The surface that this binder covered on its target, a MoaD/ThiS family protein from Nitrososphaeria, was a patch of largely hydrophobic strand residues, bordered by short helical stretches and by loops carrying several acidic side chains. The binder, an 80-residue minibinder, lay against it with its second and third helices. All structures and effects described here were predicted by computation, and none was measured in an experiment.

Target sequence: MITVDFLGGIRKIAGFSTVNINITNSSINEILTLLESEYDLENKIKESEIMIAINGVESSVLGGRGAKISSGDTVTILSVVHGG

Starting binder sequence: PVPLAPKLLAKLEKLERESFALVRKLAGSMSPMEIYALAKRLREEAYDAVKGDVSKKEEESAKVFLGRMQFELVKNFIKD

Co-folded model of the target and the binder:
Amino acid sequence: MITVDFLGGIRKIAGFSTVNINITNSSINEILTLLESEYDLENKIKESEIMIAINGVESSVLGGRGAKISSGDTVTILSVVHGG
Amino acid sequence: PVPLAPKLLAKLEKLERESFALVRKLAGSMSPMEIYALAKRLREEAYDAVKGDVSKKEEESAKVFLGRMQFELVKNFIKD
């Protein structure tokens, strides 16, 4: 079970603040793809407009889009822009 | 997790305190994207400042420290 927390403006776009994904192992890239296809977030999750963290650590130091995610991890997606 | 040498940890903690103070001072005059860019820059500059003191065993721990700092800077100073 992987938990995805949405912070900032993306919460309003997503319509929820947390989603649980029942998978054992994944990557940031796979999580973003799943969120876009299953939660109708296509073109709303742009790398230049979000920060992604794994267990409170910014993902670029963990391998970026290829950073590994395991069951029990929390992925945080924070919009760094405010819609306007 | 590999513990950081005490002198290295102290240097990282000092850089963290300085980074929070700078962003706190400037955040009211910066857009969210500017705050994000500054936080990323501060993480990168902090690593460059300490990398000569970071042993190979400590690399992951030092990067995790700074990645957590970057996350906390953005989380605390970018409001929705």
């Amino acid at each position: 079970m992987i938990t995805v927390d949405f912070l900032g403006g993306i919460r309003k776009i997503a319509g929820f603040s947390t989603v649980n994904i029942n998978i054992t192992n994944s990557s940031i890239n796979e999580i973003l793809t799943l969120l876009e296809s299953e939660y109708d977030l296509e073109n709303k999750i742009k790398e230049s407009e979000i920060m992604i963290a794994i267990n409170g650590v910014e993902s670029s130091v963990l391998g970026g889009r290829g950073a590994k995610i395991s069951s029990g991890d929390t992925v945080t997606i924070l919009s760094v822009v405010h819609g306007g | 997790p590999v513990p950081l040498a005490p002198k290295l940890l102290a240097k990282l903690e000092k850089l963290e305190r300085e980074s929070f103070a700078l962003v706190r001072k400037l955040a009211g005059s910066m857009s969210p994207m500017e705050i994000y860019a500054l936080a990323k820059r501060l993480r990168e500059e902090a690593y460059d400042a300490v990398k000569g003191d970071v042993s190979k065993k400590e690399e992951e721990s030092a990067k995790v420290f700074l990645g957590r700092m970057q996350f906390e800077l953005v989380k605390n100073f970018i409001k929705d």

Were the starting binder to take on Y36K, the predicted result would be an improvement in binding. On the binder's second helix, Tyr36 had rested against target Met51 and Val80, and lysine kept both contacts, as its long hydrocarbon stem allows. The surroundings shifted too: binder Pro32, Gln70 and Phe71 gained contacts with target Val80, Met51 and Leu78, respectively, while binder Arg43 lost a hydrogen bond to target Ser60. A slimmer, more flexible side chain may have let the helices settle closer. This variant became the current lead.

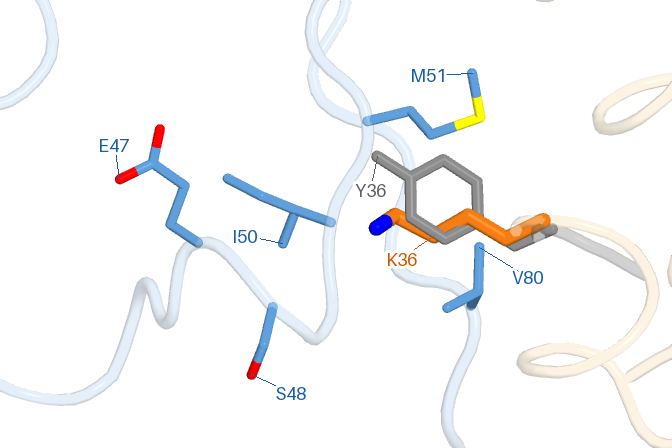
Y36K is shown near target Glu47, Met51 and Val80, with the old side chain in gray, the new one in orange and target residues in blue. Each close-up shows one of several predicted models, with close polar atoms joined by dashes; a bond that most other predictions lack is treated as absent in the text.

It seemed that Q70E, when placed in the current lead, was inconsequential for predicted binding. Glutamate at this third-helix position touched target Met51 and Glu58 just as glutamine had, but it brought a negative charge close to that of Glu58. Binder Ile78 also lost contact with target Val80. Neither change carried an evident cost, and the lead kept its glutamine.

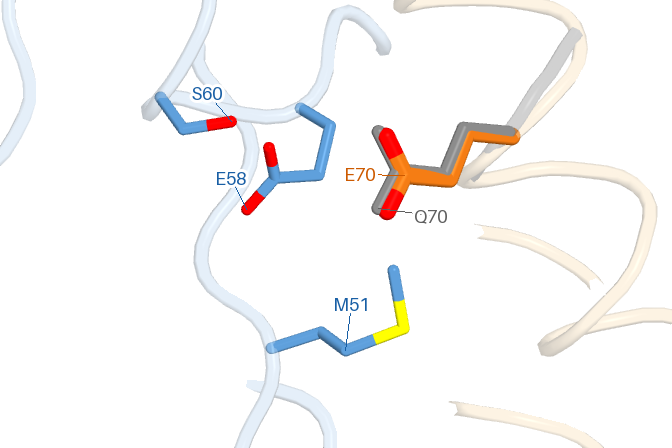
Q70E is shown with target Met51, Glu58 and Ser60.

For the variant P32A+G67A, the computed verdict was neutral for binding. Alanine at binder position 32, in the second helix, preserved proline's contact with target Val80. In the third helix, Gly67 had formed a backbone-to-backbone hydrogen bond with target Glu58, whereas Ala67 leaned against target Glu58 and Val61. With neighboring contacts also reshuffled, the added packing may have roughly offset the missing bond. Neither mutation was retained.

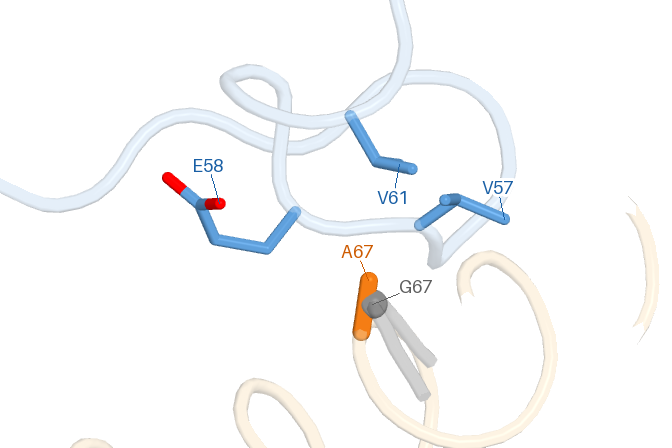
G67A is shown beside target Val57, Glu58 and Val61.

The P32V+K63Y change seemed to hurt predicted binding badly. Binder Val32 still met target Val80, and Tyr63 on the third helix only grazed target Val61, like the lysine before it. Elsewhere, binder Val64, Gln70 and Phe71 lost contacts with target Val57, Met51 and Gly56, respectively, although binder Lys36 gained hydrogen bonds to the target backbone. These mixed shifts did not explain so large a drop, and neither mutation could be blamed alone. The pair was set aside.

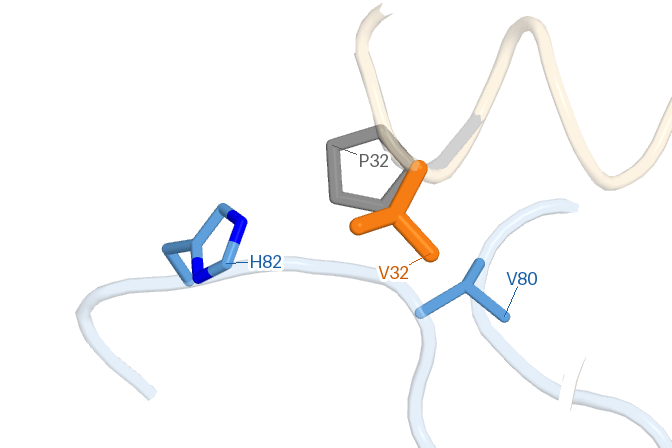
P32V is shown next to target Val80 and His82.

Giving the lead E44L+E60Q resulted in an improvement in modelled binding. Binder position 44, on the second helix, made no lasting contact with the target as either glutamate or leucine. Glu60 on the third helix had made none either, but Gln60 formed a hydrogen bond to the backbone of target Val61. Binder Arg43 regained its bond to target Ser60, and binder Lys63 settled against Val61. An amide can donate a hydrogen bond where a carboxylate cannot, and shedding negative charge may suit an acidic site, although the two mutations were never separated. Both were carried into the new lead.

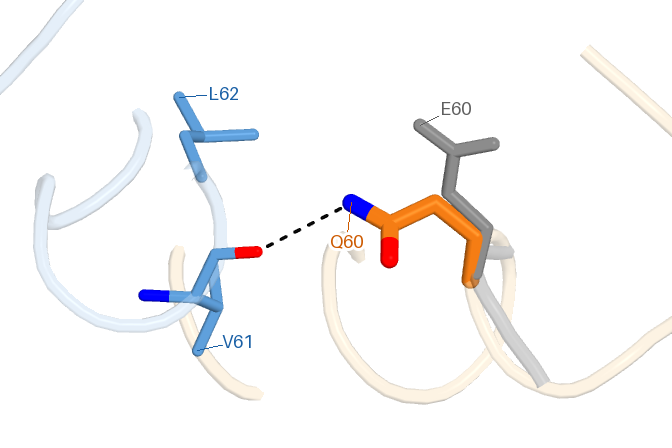
E60Q is shown with target Val61 and Leu62.

Placed in this lead, D80S appeared to make no difference to computed binding. The binder's terminal residue only brushed target Gly8, whether it was aspartate or serine, so its charge probably had little to act on. A new contact between binder Ile78 and target Leu78 brought no clear benefit, and Asp80 stayed in the binder.

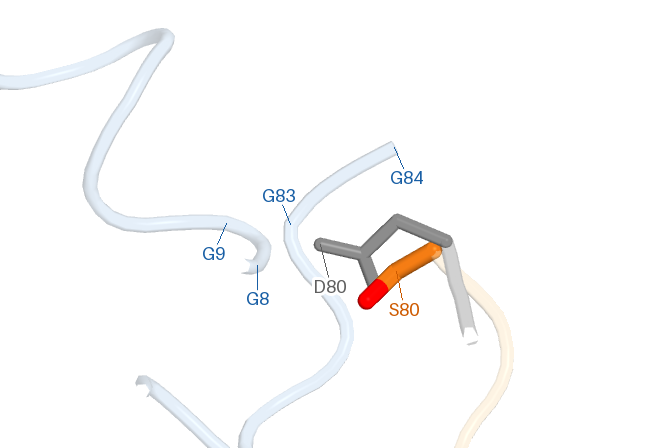
D80S is shown near target Gly8, Gly9, Gly83 and Gly84.

The mutation Q70E, now on the lead containing E44L+E60Q, received a predicted verdict of neutral. Binder Glu70 again lay against target Met51 and Glu58, with like charges close together. Seeing the same result in two backgrounds suggested that the shape shared by glutamine and glutamate mattered more here than their charge. The lead was unchanged.

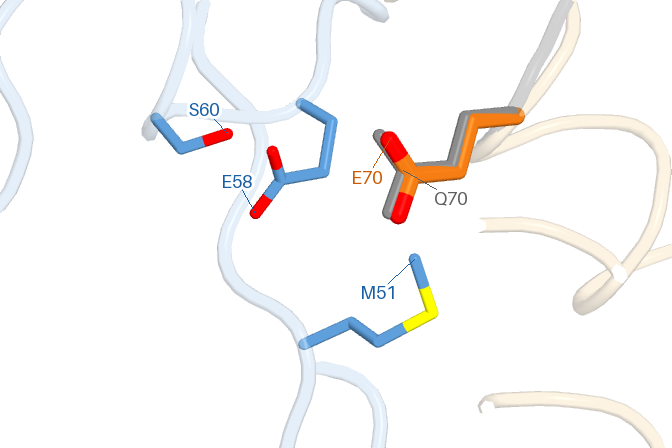
Q70E is shown in this background with target Met51, Glu58 and Ser60.

The V74G change seemed to help predicted binding. On the binder's third helix, Val74 had pressed on target Met51 and Leu78, which glycine scarcely reached, and binder Lys63, Gln70 and Phe71 also gave up some packing. In exchange, binder Lys36 formed hydrogen bonds to the backbone of target Glu47, Ser48 and Ile50, a natural role for an ammonium group among carbonyl oxygens. Glycine usually costs a helix some stability, but here removing bulk may have allowed a better seating of the whole binder. The mutation joined the lead.

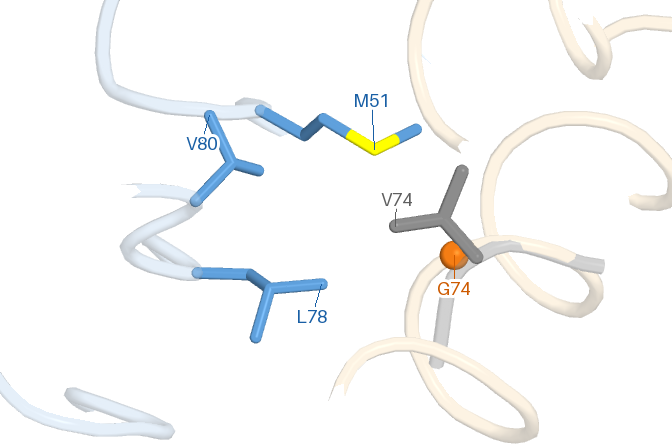
V74G is shown facing target Met51, Leu78 and Val80.

Were the binder then to take on M33Y, no change in binding would be expected. Met33, on the second helix, touched target Val80, and tyrosine extended that contact to target Glu49 and Val81. Covering more of these loops brought no apparent reward, so methionine remained.

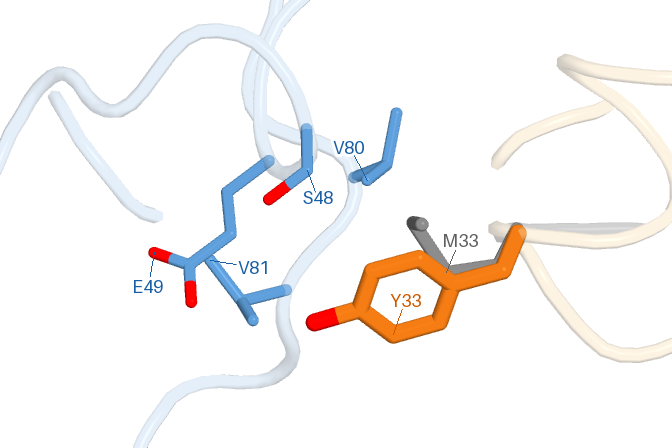
M33Y is shown among target Ser48, Glu49, Val80 and Val81.

It seemed that M33L, introduced into the same lead, was immaterial to modelled binding. Binder Leu33 rested on target Val80 and Val81. Flexible, aromatic and branched side chains had now served about equally, which pointed to a tolerant position where some hydrophobic contact was enough. The lead again kept Met33.

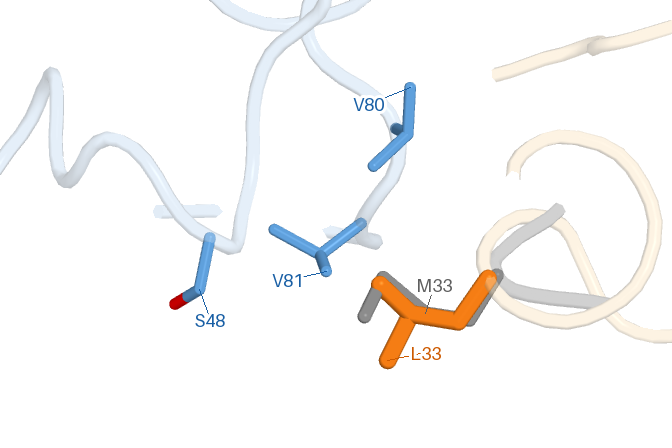
M33L is shown with target Ser48, Val80 and Val81.

For P32L+I78L, the computed verdict was destabilizing for binding. In the current lead, Pro32 touched both target Val80 and His82, but leucine kept only Val80. In the binder's terminal loop, replacing Ile78 moved that position's contact from target Val80 to target Leu78. Farther away, binder Gln60 lost its hydrogen bond and binder Arg68 left target Val57, hinting that changes at one end of the interface had disturbed the other. The share of each mutation was unknown, and both were dropped.

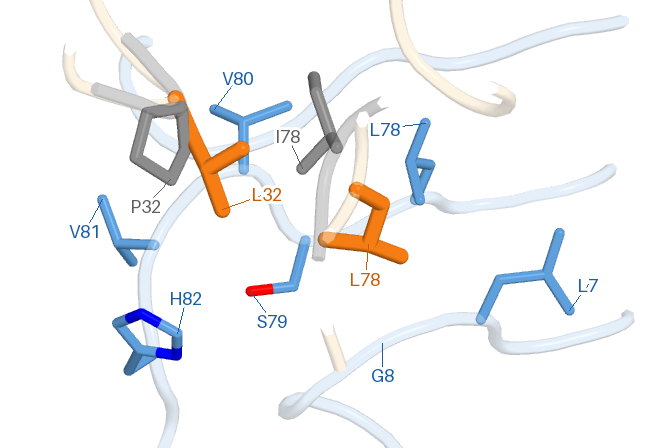
P32L+I78L is shown with target Leu78, Val80, His82 and their neighbors.

The G74F change seemed to do severe harm to predicted binding. Phenylalanine restored contact with target Met51 and Leu78, and binder Lys75 and Ile78 also reached that leucine. However, binder Lys36 came away from target Met51 and Val80, and binder Phe71 from target Ile52. Glycine had outperformed both valine and phenylalanine, so bulk at this position probably acted as a wedge, adding local contacts at the expense of the overall fit. Gly74 stayed in the lead.

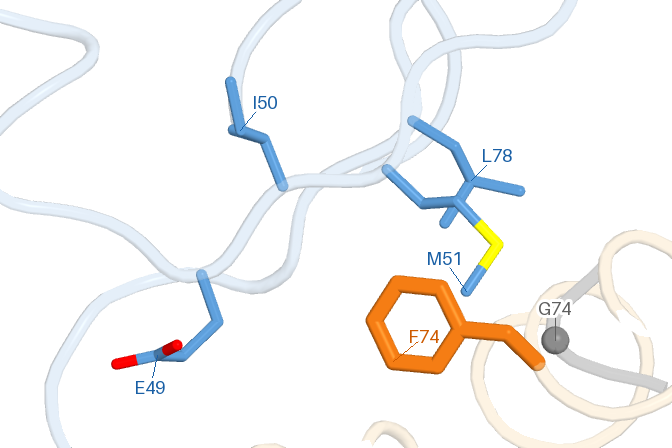
G74F is shown against target Glu49, Ile50, Met51 and Leu78.

Adding G67V+F71L to the lead resulted in a large predicted loss of binding. The variant could not be placed reliably on the target, so only the old contacts offered clues. Binder Gly67 had bonded to the backbone of target Glu58, and Phe71, one helical turn along, had spread over target Met51, Ile52, Ala53, Glu58, Thr76 and Leu78. Branched valine might have obstructed the close backbone approach, leucine might have covered the patch less well than a ring, or both. The pair was rejected.

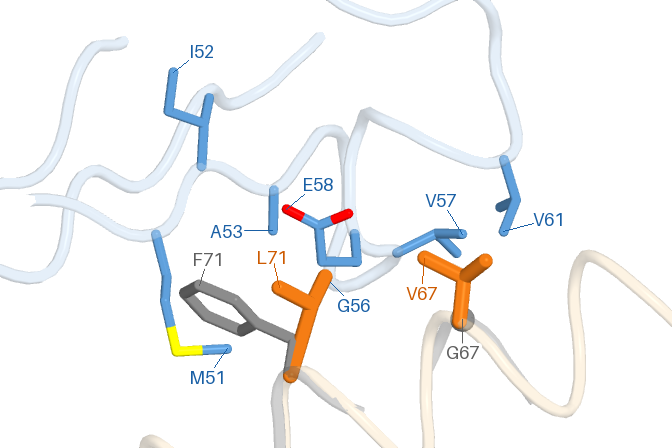
G67V+F71L is laid onto the lead's pose, with target Met51, Ile52, Ala53, Val57 and Glu58.

In the current lead, S31L+G67W appeared highly unfavorable to computed binding. No trustworthy arrangement of the complex emerged. Binder Ser31, in a loop, had made no consistent target contact, whereas tryptophan put the largest side chain where the two backbones had met. Crowding at binder position 67 was therefore the likelier cause, though this pair could not establish it. Neither mutation was kept.

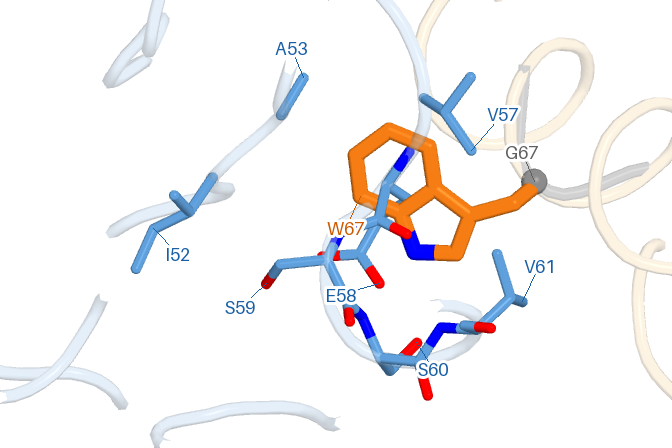
G67W is overlaid on the lead's pose, near target Val57, Glu58, Ser60 and Val61.

The variant R43W+Q60G drew a predicted verdict of destabilizing for binding. On the binder's second helix, tryptophan preserved the contact of Arg43 with target Val61 but not its hydrogen bond to target Ser60. Glycine at binder position 60 gave up the bond to the Val61 backbone, and binder Val64 lost touch with target Val57. Hydrophobic contact alone apparently did not replace the polar links at this edge, and the lead retained both Arg43 and Gln60.

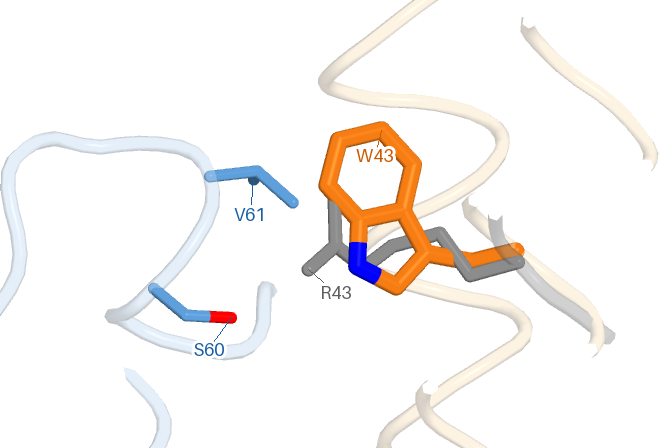
R43W is shown beside target Ser60 and Val61.

The G67Q change seemed to hurt modelled binding greatly. The binder's position on the target became too uncertain for new contacts to be read. Because this mutation came alone, it showed that a substitution at binder position 67 was enough to upset the predicted complex. Together with the tolerated alanine and the poor variants containing valine or tryptophan, it suggested room for little more than a methyl group beside the backbone of target Glu58. Glycine was retained.

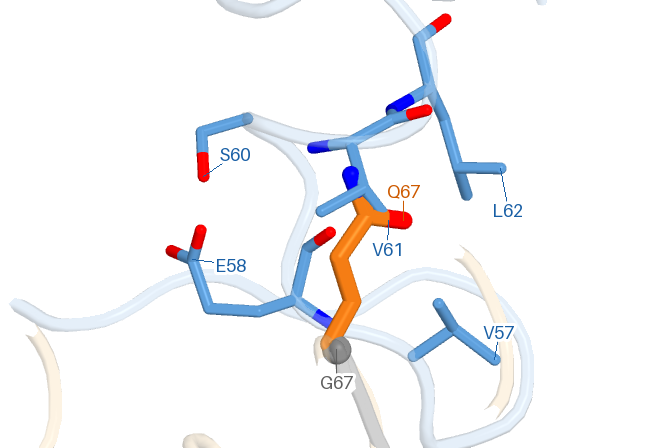
G67Q is superimposed on the lead's pose, with target Val57, Glu58, Ser60, Val61 and Leu62.

The best design overall carried Y36K+E44L+E60Q+V74G. Its predicted binding ranked far above that of the starting binder, and its interface was modelled with confidence.

Final binder sequence: PVPLAPKLLAKLEKLERESFALVRKLAGSMSPMEIKALAKRLRLEAYDAVKGDVSKKEEQSAKVFLGRMQFELGKNFIKD

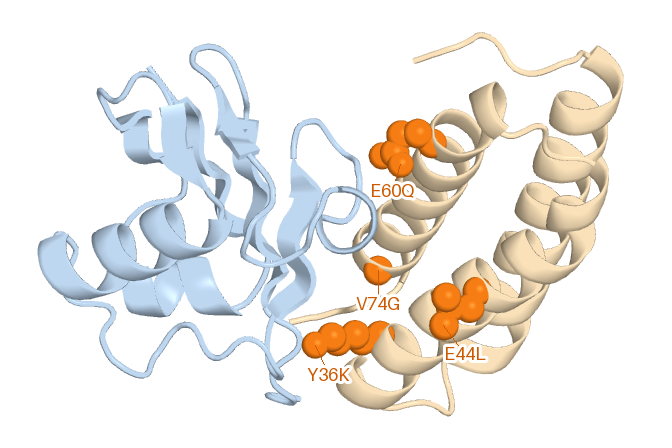
The whole final complex is shown with the target in pale blue, the binder in pale orange and the side chains that differ from the start as orange spheres.

Against this target, the predictions favored a third helix that could lie close to the surface. That meant glycine at binder position 67, bonded to the backbone of target Glu58, and glycine at position 74, opposite target Met51 and Leu78. Between them, binder Phe71 covered the hydrophobic strands, although it was never varied alone. Around this core, the favored binder residues were long hydrogen-bond donors: Lys36 for the backbone of target Glu47, Ser48 and Ile50, and Arg43 and Gln60 for target Ser60 and Val61. Binder Val64 and Arg68 covered target Val57, while binder Pro32, Met33 and Ile78 gathered around target Val80.

Binder positions 33, 70 and 80 accepted the alternatives tried without gain. The predictions argued against anything larger than alanine at position 67 and against bulk at position 74. Less certainly, since the mutations came in pairs, they also disfavored branched replacements for Pro32 and removal of the hydrogen bonds made by Arg43 and Gln60. Overall, they favored a close fit with well-placed donors over simply adding side-chain contact.